# Side-chain swaps in a minibinder against LAMTOR5

Target, Ragulator complex protein LAMTOR5: MEATLEQHLEDTMKNPSIVGVLCTDSQGLNLGCRGTLSDEHAGVISVLAQQAARLTSDPTDIPVVCLESDNGNIMIQKHDGITVAVHKMAS

Starting binder, 92 residues: SRRSKREQAALIAAIVEAVEEAEEGGEEGMRRRIQRAIVLWVAMNGYFSGPYRIRVTYRFNGRLVVSTVRLSAREMREVRREVEAIEARLRQ

Structure prediction before any mutation:
């Protein structure tokens, strides 16, 4: 049974530290989101992952962008054409 | 209140262009320009209002590199003003 994107989002949100999740494609299209991350964030998240990819010298590397603030951390990475952002609150 | 996808793409392109016009050269200069572009893109979204840190972890020449930019609330306000100026120019 193939797990759906919606099921993956729901599973991610089961972690009590995770307050938001968003997935986008390579064009910045919002593929699905939950919690604090919404459609308005998809474009920026996609572009951040694309810009980070320019930093690595290893084509197999997956750079991680972490935005750390008083509102918790958003961790962003792109894998296989899908960019995922996860918003975690500190405890 | 929200930007269209076309407007957002134009703003992103203008931010990248503005950062790339900075005349820092070499590998370190390119890294700083990309980090600066990331900062400007975060600011244009308005998602974070307080001080924050941007950390990018990646591999370069066989090493794990952690590149960090820290911004105070004051510095973040300055960055937001820069984004607003870019937006104003795009509307002209």
């Amino acid at each position: 049974m193939e797990a759906t994107l919606e099921q993956h989002l729901e599973d991610t949100m089961k972690n009590p530290s995770i307050v938001g999740v968003l997935c986008t494609d390579s064009q910045g299209l919002n593929l699905g989101c939950r919690g604090t991350l919404s459609d308005e964030h998809a474009g920026v998240i996609s572009v951040l992952a694309q810009q980070a990819a320019r930093l690595t010298s290893d084509p197999t590397d997956i750079p991680v962008v972490c935005l750390e603030s008083d509102n918790g951390n958003i961790m962003i990475q792109k894998h296989d054409g899908i960019t995922v952002a996860v918003h975690k609150m500190a405890s | 209140s929200r930007r269209s996808k076309r407007e957002q793409a134009a703003l992103i392109a203008a931010i990248v262009e503005a950062v790339e016009e900075a005349e820092e050269g070499g590998e370190e200069g390119m890294r700083r320009r990309i980090q600066r572009a990331i900062v400007l893109w975060v600011a244009m979204n308005g998602y974070f209002s307080g001080p924050y840190r941007i950390r990018v972890t990646y591999r370069f020449n066989g090493r794990l590199v952690v590149s960090t930019v820290r911004l105070s609330a004051r510095e973040m306000r300055e960055v937001r003003r820069e984004v607003e100026a870019i937006e104003a120019r795009l509307r002209q």

The site combined a target helix, carrying His41, Val44, Val47, Leu48 and Leu55, with a neighbouring strand running from Val64 to Glu68. The binder laid its second helix against the largely nonpolar helical face and paired its first strand with the target strand through backbone hydrogen bonds. Salt bridges reached target Glu40, Arg54 and Glu68. All structures and outcomes here were computed, not measured.

## Round 1: Tyr52Leu

Tyr52Leu gave a large predicted gain over the start and was kept. At the beginning of the binder's first strand, tyrosine had rested against target Ser69, whereas leucine met target Leu67. Pairing two aliphatic side chains probably buried this nonpolar patch better, although contacts along the binder's helices also shifted.

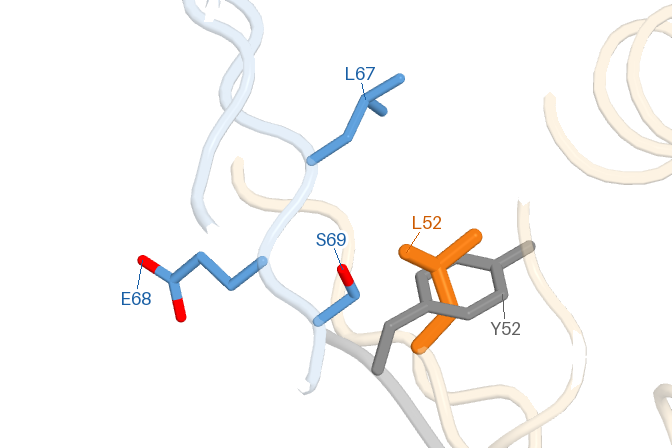
Tyr52Leu, with the old side chain in gray, the new one in orange, and target Leu67, Glu68 and Ser69 in blue. The close-ups each come from a single predicted structure, whose polar contacts are dashed; the discussion ignores those that don't recur across predictions.

## Round 2: Asn45Leu

With Asn45Leu, the modelled interaction became much stronger, and the swap was carried forward. In the preceding design, this second-helix asparagine had hydrogen-bonded to target His41. Leucine gave up the bond but touched both His41 and target Val44, suggesting that nonpolar coverage was worth more here than the polar contact.

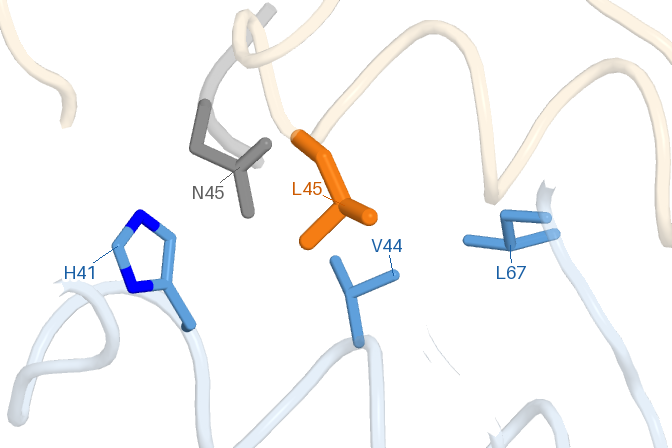
Asn45Leu beside target His41, Val44 and Leu67, with the old binder laid onto the new pose.

## Round 3: Leu45Tyr

Leu45Tyr ranked far lower than the best design so far and was dropped. Tyrosine stayed against target His41 but exchanged target Val44 for Glu40, and the binder's first helix lost contacts at Gln8 and Ile12. The ring may have been too bulky for the space leucine had filled.

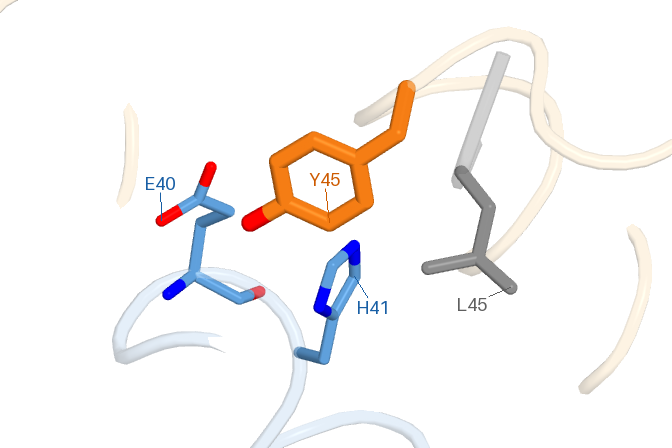
Leu45Tyr beside target Glu40 and His41, with the old binder laid onto the new pose.

## Round 4: Gln8Glu

Gln8Glu left predicted binding about the same and was not kept. Glutamine, in the binder's first helix, had hydrogen-bonded to the backbone of target Glu40, while glutamate only grazed target Glu40, Gly43 and Val44. That bond apparently contributed little.

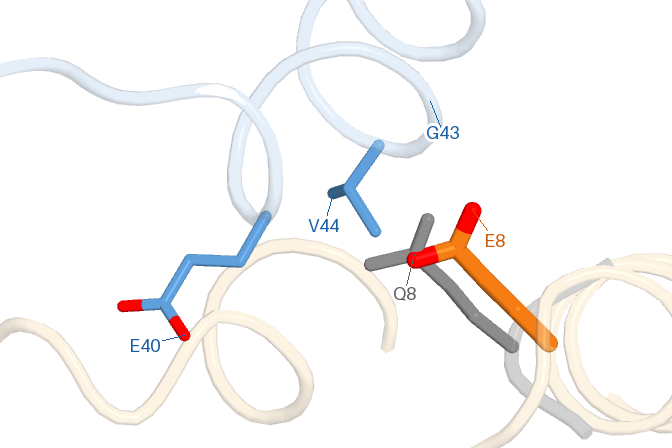
Gln8Glu near target Glu40, Gly43 and Val44.

## Round 5: Gln35Leu

Gln35Leu was expected to reduce affinity and was set aside. Glutamine in the binder's second helix had lain against target Leu55, which the leucine hardly reached. A more hydrophobic side chain seemingly offered no advantage when its shape made poorer contact.

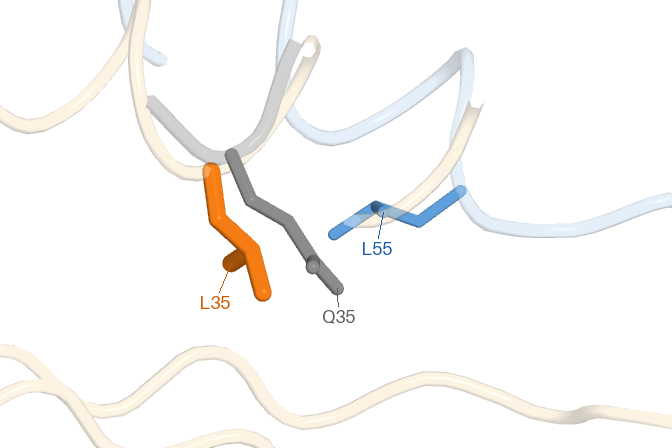
Gln35Leu next to target Leu55.

## Round 6: Val42Leu

A large predicted loss followed Val42Leu, so valine stayed. From the binder's second helix, it had touched both Leu48 on the target helix and Leu67 on the target strand. Leucine retained only Leu67, and binder Ile12 parted from target Val47. The junction probably suited a compact side chain.

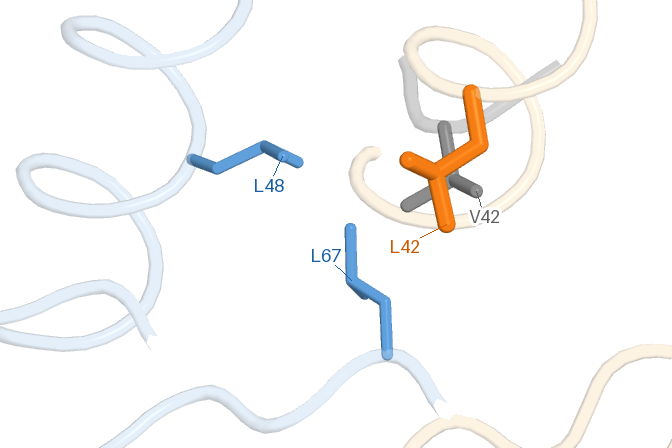
Val42Leu with target Leu48 and Leu67.

## Round 7: Leu45Val

The Leu45Val variant was expected to be a much weaker binder and was discarded. Valine kept the contact with target Val44 but fell short of target His41. Taken with asparagine and tyrosine, this suggested that the position needed a nonpolar side chain of the length and shape to span both.

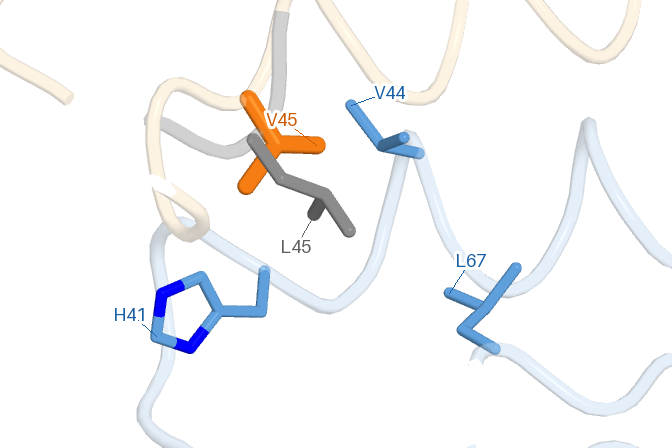
Leu45Val with target His41, Val44 and Leu67.

## Round 8: Gln35Leu + Trp41Val + Tyr47Leu

Gln35Leu + Trp41Val + Tyr47Leu ranked higher and became the best design so far. In the binder's second helix, Trp41 had covered target Val47, Leu48 and Gln51; valine instead met the wholly nonpolar set of Val44, Val47 and Leu48. Binder Ile38 picked up target Gln51, and binder Gln8 reached target Val44.

In the following loop, binder Tyr47 had hydrogen-bonded to target Thr36 and nestled among target Leu37, His41, Ile74 and His87. Leucine kept only His41. Binder Leu35 again scarcely met target Leu55. Since Gln35Leu alone had ranked lower, the benefit presumably came from one or both aromatic replacements, or from the combination, but no single swap could be credited.

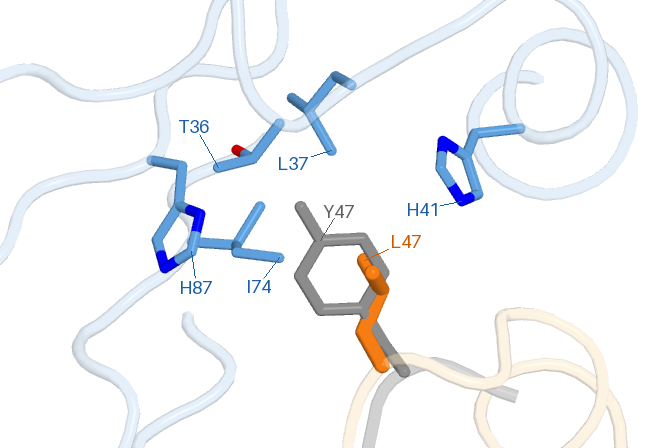
Tyr47Leu among target Thr36, Leu37, His41, Ile74 and His87.

## Round 9: Lys5Pro + Gln8Glu + Ala18Glu

Lys5Pro + Gln8Glu + Ala18Glu made no appreciable difference to the ranking, and none was retained. All lay in the binder's first helix. Proline removed the lysine's salt bridge and hydrogen bond with target Asp39. Binder Glu8 lost the bond to target Glu40 but still touched target Val44, and position 18 stayed off the interface. Binder Arg2 also lost its salt bridge to target Glu40, so these peripheral polar links looked dispensable.

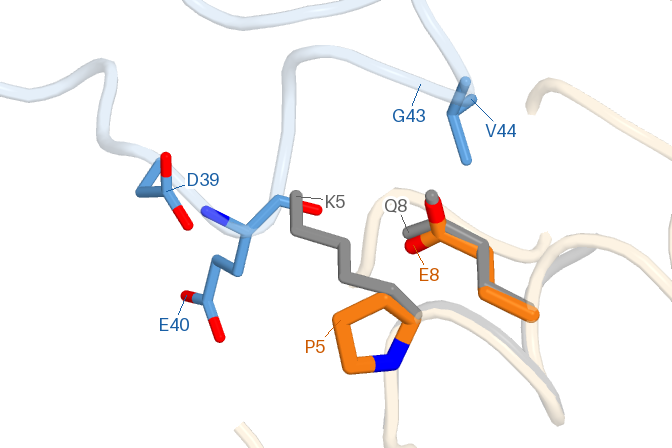
Gln8Glu and Lys5Pro near target Asp39, Glu40, Gly43 and Val44.

## Round 10: Glu21Arg

Predicted affinity held steady with Glu21Arg, which was not adopted. Neither side chain at this first-helix position made lasting contact with the target, which probably explained why reversing the charge mattered so little.

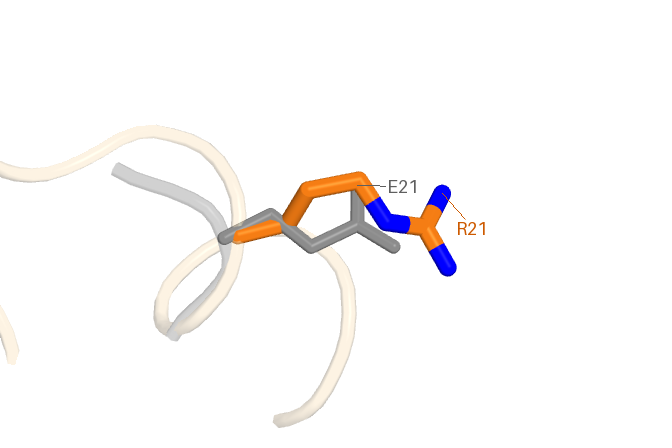
Glu21Arg, with no target residue close enough to be drawn.

## Round 11: Arg59Thr

Arg59Thr ranked about level with the best design so far, and arginine remained. This binder strand residue used its backbone to bond with target Thr56, Ser57 and Asp61. Threonine preserved those bonds and added another to Asp61 without evident benefit, suggesting that the main chain did the work here.

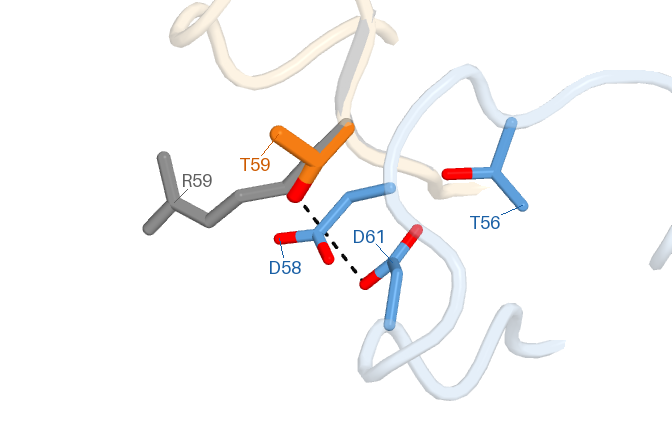
Arg59Thr beside target Thr56, Asp58 and Asp61.

## Round 12: Ile12Leu

The modelled interaction was essentially unchanged by Ile12Leu, and the swap was left out. Both isomers reached from the binder's first helix to target Val44 and Val47, so this patch appeared to accept either branching pattern.

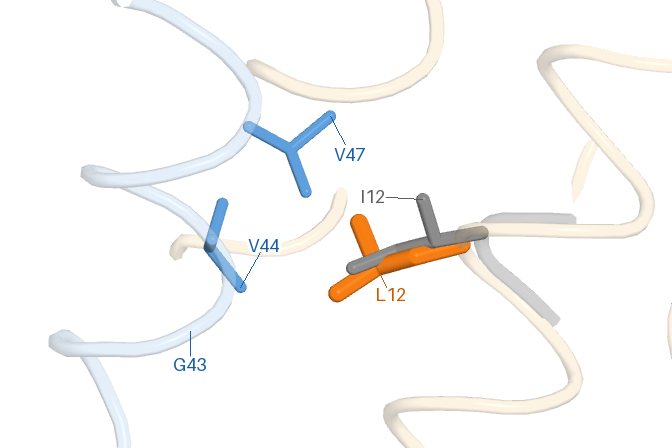
Ile12Leu with target Gly43, Val44 and Val47.

## Round 13: Ile12Trp + Val42Pro + Arg53Tyr

Ile12Trp + Val42Pro + Arg53Tyr was expected to reduce affinity sharply and was rejected. Tryptophan kept target Val47 but moved from target Val44 to Gly43. Tyrosine held the backbone bond to target Glu68 while losing arginine's salt bridge and side-chain contact. Proline still touched target Leu48 and Leu67, but it lacks an amide hydrogen and may have strained the binder's second helix. The bulky tryptophan could also have contributed, and the effects could not be separated.

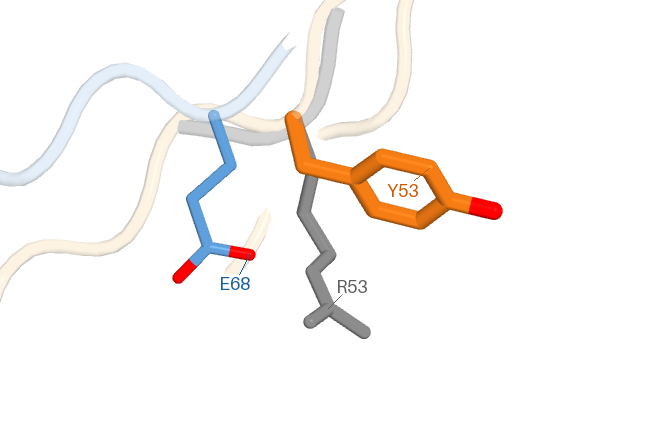
Arg53Tyr opposite target Glu68.

## Round 14: Lys5Pro

Lys5Pro alone produced neither a clear predicted gain nor a loss, and lysine stayed. The salt bridge and hydrogen bond to target Asp39 disappeared, and proline made no stable contact in their place. As in round 9, the link seemed to count for little, perhaps because water competes well for exposed charges.

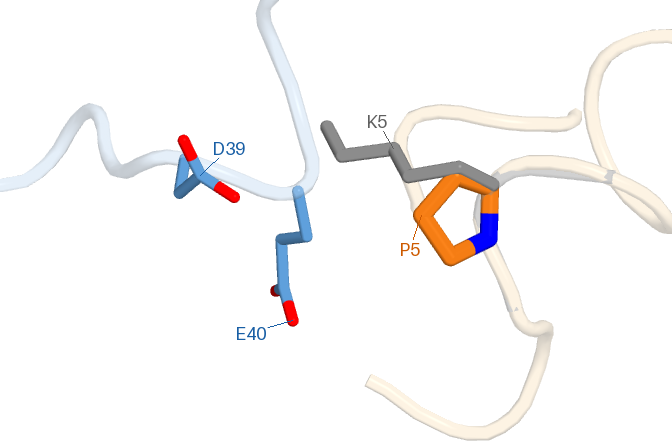
Lys5Pro near target Asp39 and Glu40.

## Round 15: Phe60His

The Phe60His variant was expected to bind about as well as the best design so far and was not taken forward. At the end of the binder's first strand, phenylalanine had leaned on target Ser57; histidine only brushed target Leu55 and Ser57. Contact between a ring and a small polar loop residue probably offered little to lose.

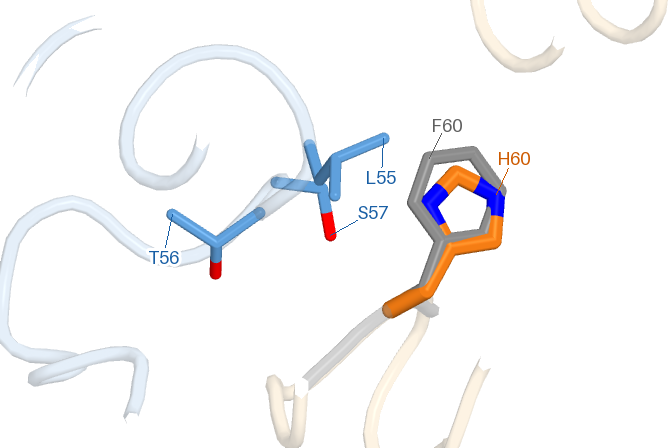
Phe60His beside target Leu55, Thr56 and Ser57.

## Round 16: Gln8Ile + Glu23Asp + Phe60Arg

The ranking hardly moved with Gln8Ile + Glu23Asp + Phe60Arg, and the set was not kept. Isoleucine lost the hydrogen bond to target Glu40 and only skimmed target Val44, while binder loop position 23 remained out of contact. Arginine traded the contact with target Ser57 for a hydrogen bond to the backbone of target Leu55. Either each swap was neutral or small effects cancelled.

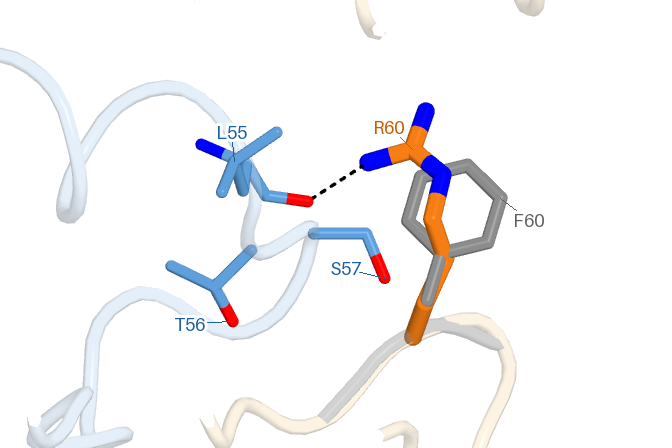
Phe60Arg beside target Leu55, Thr56 and Ser57.

## Round 17: Tyr58Leu

Tyr58Leu weakened the modelled interaction, so tyrosine was retained. Both side chains extended from the binder strand to target Leu55, Thr56 and Pro63. With leucine, however, neighbouring binder Arg59 lost its backbone hydrogen bonds to target Thr56, Ser57 and Asp61. The aromatic ring may have held this target loop in position for pairing.

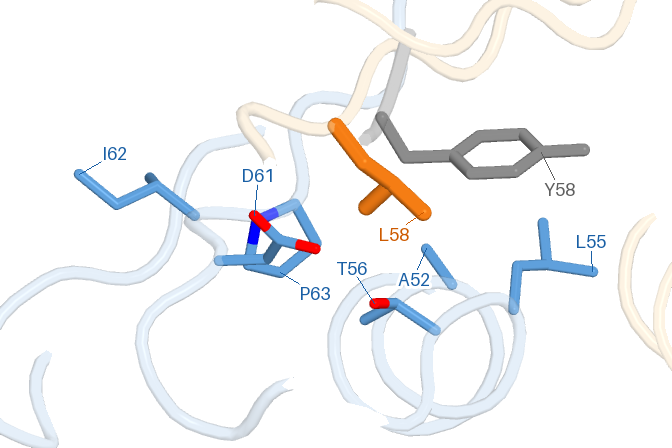
Tyr58Leu among target Ala52, Leu55, Thr56, Asp61, Ile62 and Pro63.

## Round 18: Arg53Ser

Arg53Ser had little effect on predicted affinity and was not adopted. Serine gave up the salt bridge and side-chain contact with target Glu68 but maintained the backbone bond between the strands. This suggested that losing the same salt bridge was not the main problem in round 13.

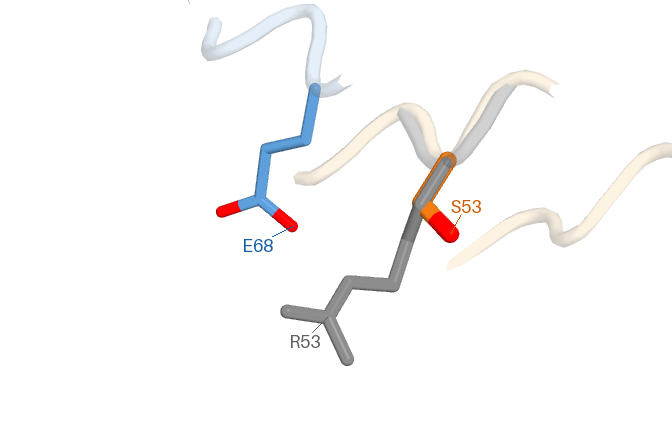
Arg53Ser opposite target Glu68.

## The best design overall

The best design came from round 8 and carried Gln35Leu + Trp41Val + Asn45Leu + Tyr47Leu + Tyr52Leu. It ranked far higher than the start, and its interface was predicted with confidence.

Final sequence: SRRSKREQAALIAAIVEAVEEAEEGGEEGMRRRILRAIVLVVAMLGLFSGPLRIRVTYRFNGRLVVSTVRLSAREMREVRREVEAIEARLRQ

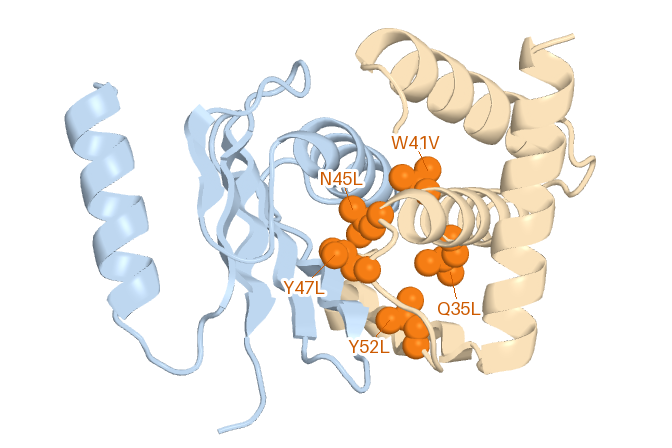
The final complex, with the target in pale blue, the binder in pale orange, and side chains that differ from the start as orange spheres.

## What the target wants from a binder

The predictions favored closely fitted aliphatic side chains against the target's helix and strand. The clearest cases were leucine at binder position 45, spanning target His41 and Val44; valine at 42, bridging target Leu48 and Leu67; and leucine at 52, against target Leu67. Binder Val41 and Leu47 were supported only as part of a combination, and the accompanying Leu35 was unfavorable alone.

Along the binder strand, the predictions favored intact backbone pairing, with tyrosine rather than leucine at position 58 beside the target loop. The side chains at binder positions 53, 59 and 60 tolerated substitution, as did those at 5, 8 and 21, and position 12 accepted either isoleucine or leucine.

The changes to avoid were a polar, shorter or bulkier residue at binder position 45, a longer residue or probably proline at 42, and anything that loosened the backbone bonds at 59. Overall, fit in the nonpolar centre appeared to matter more to predicted binding than salt bridges at the rim.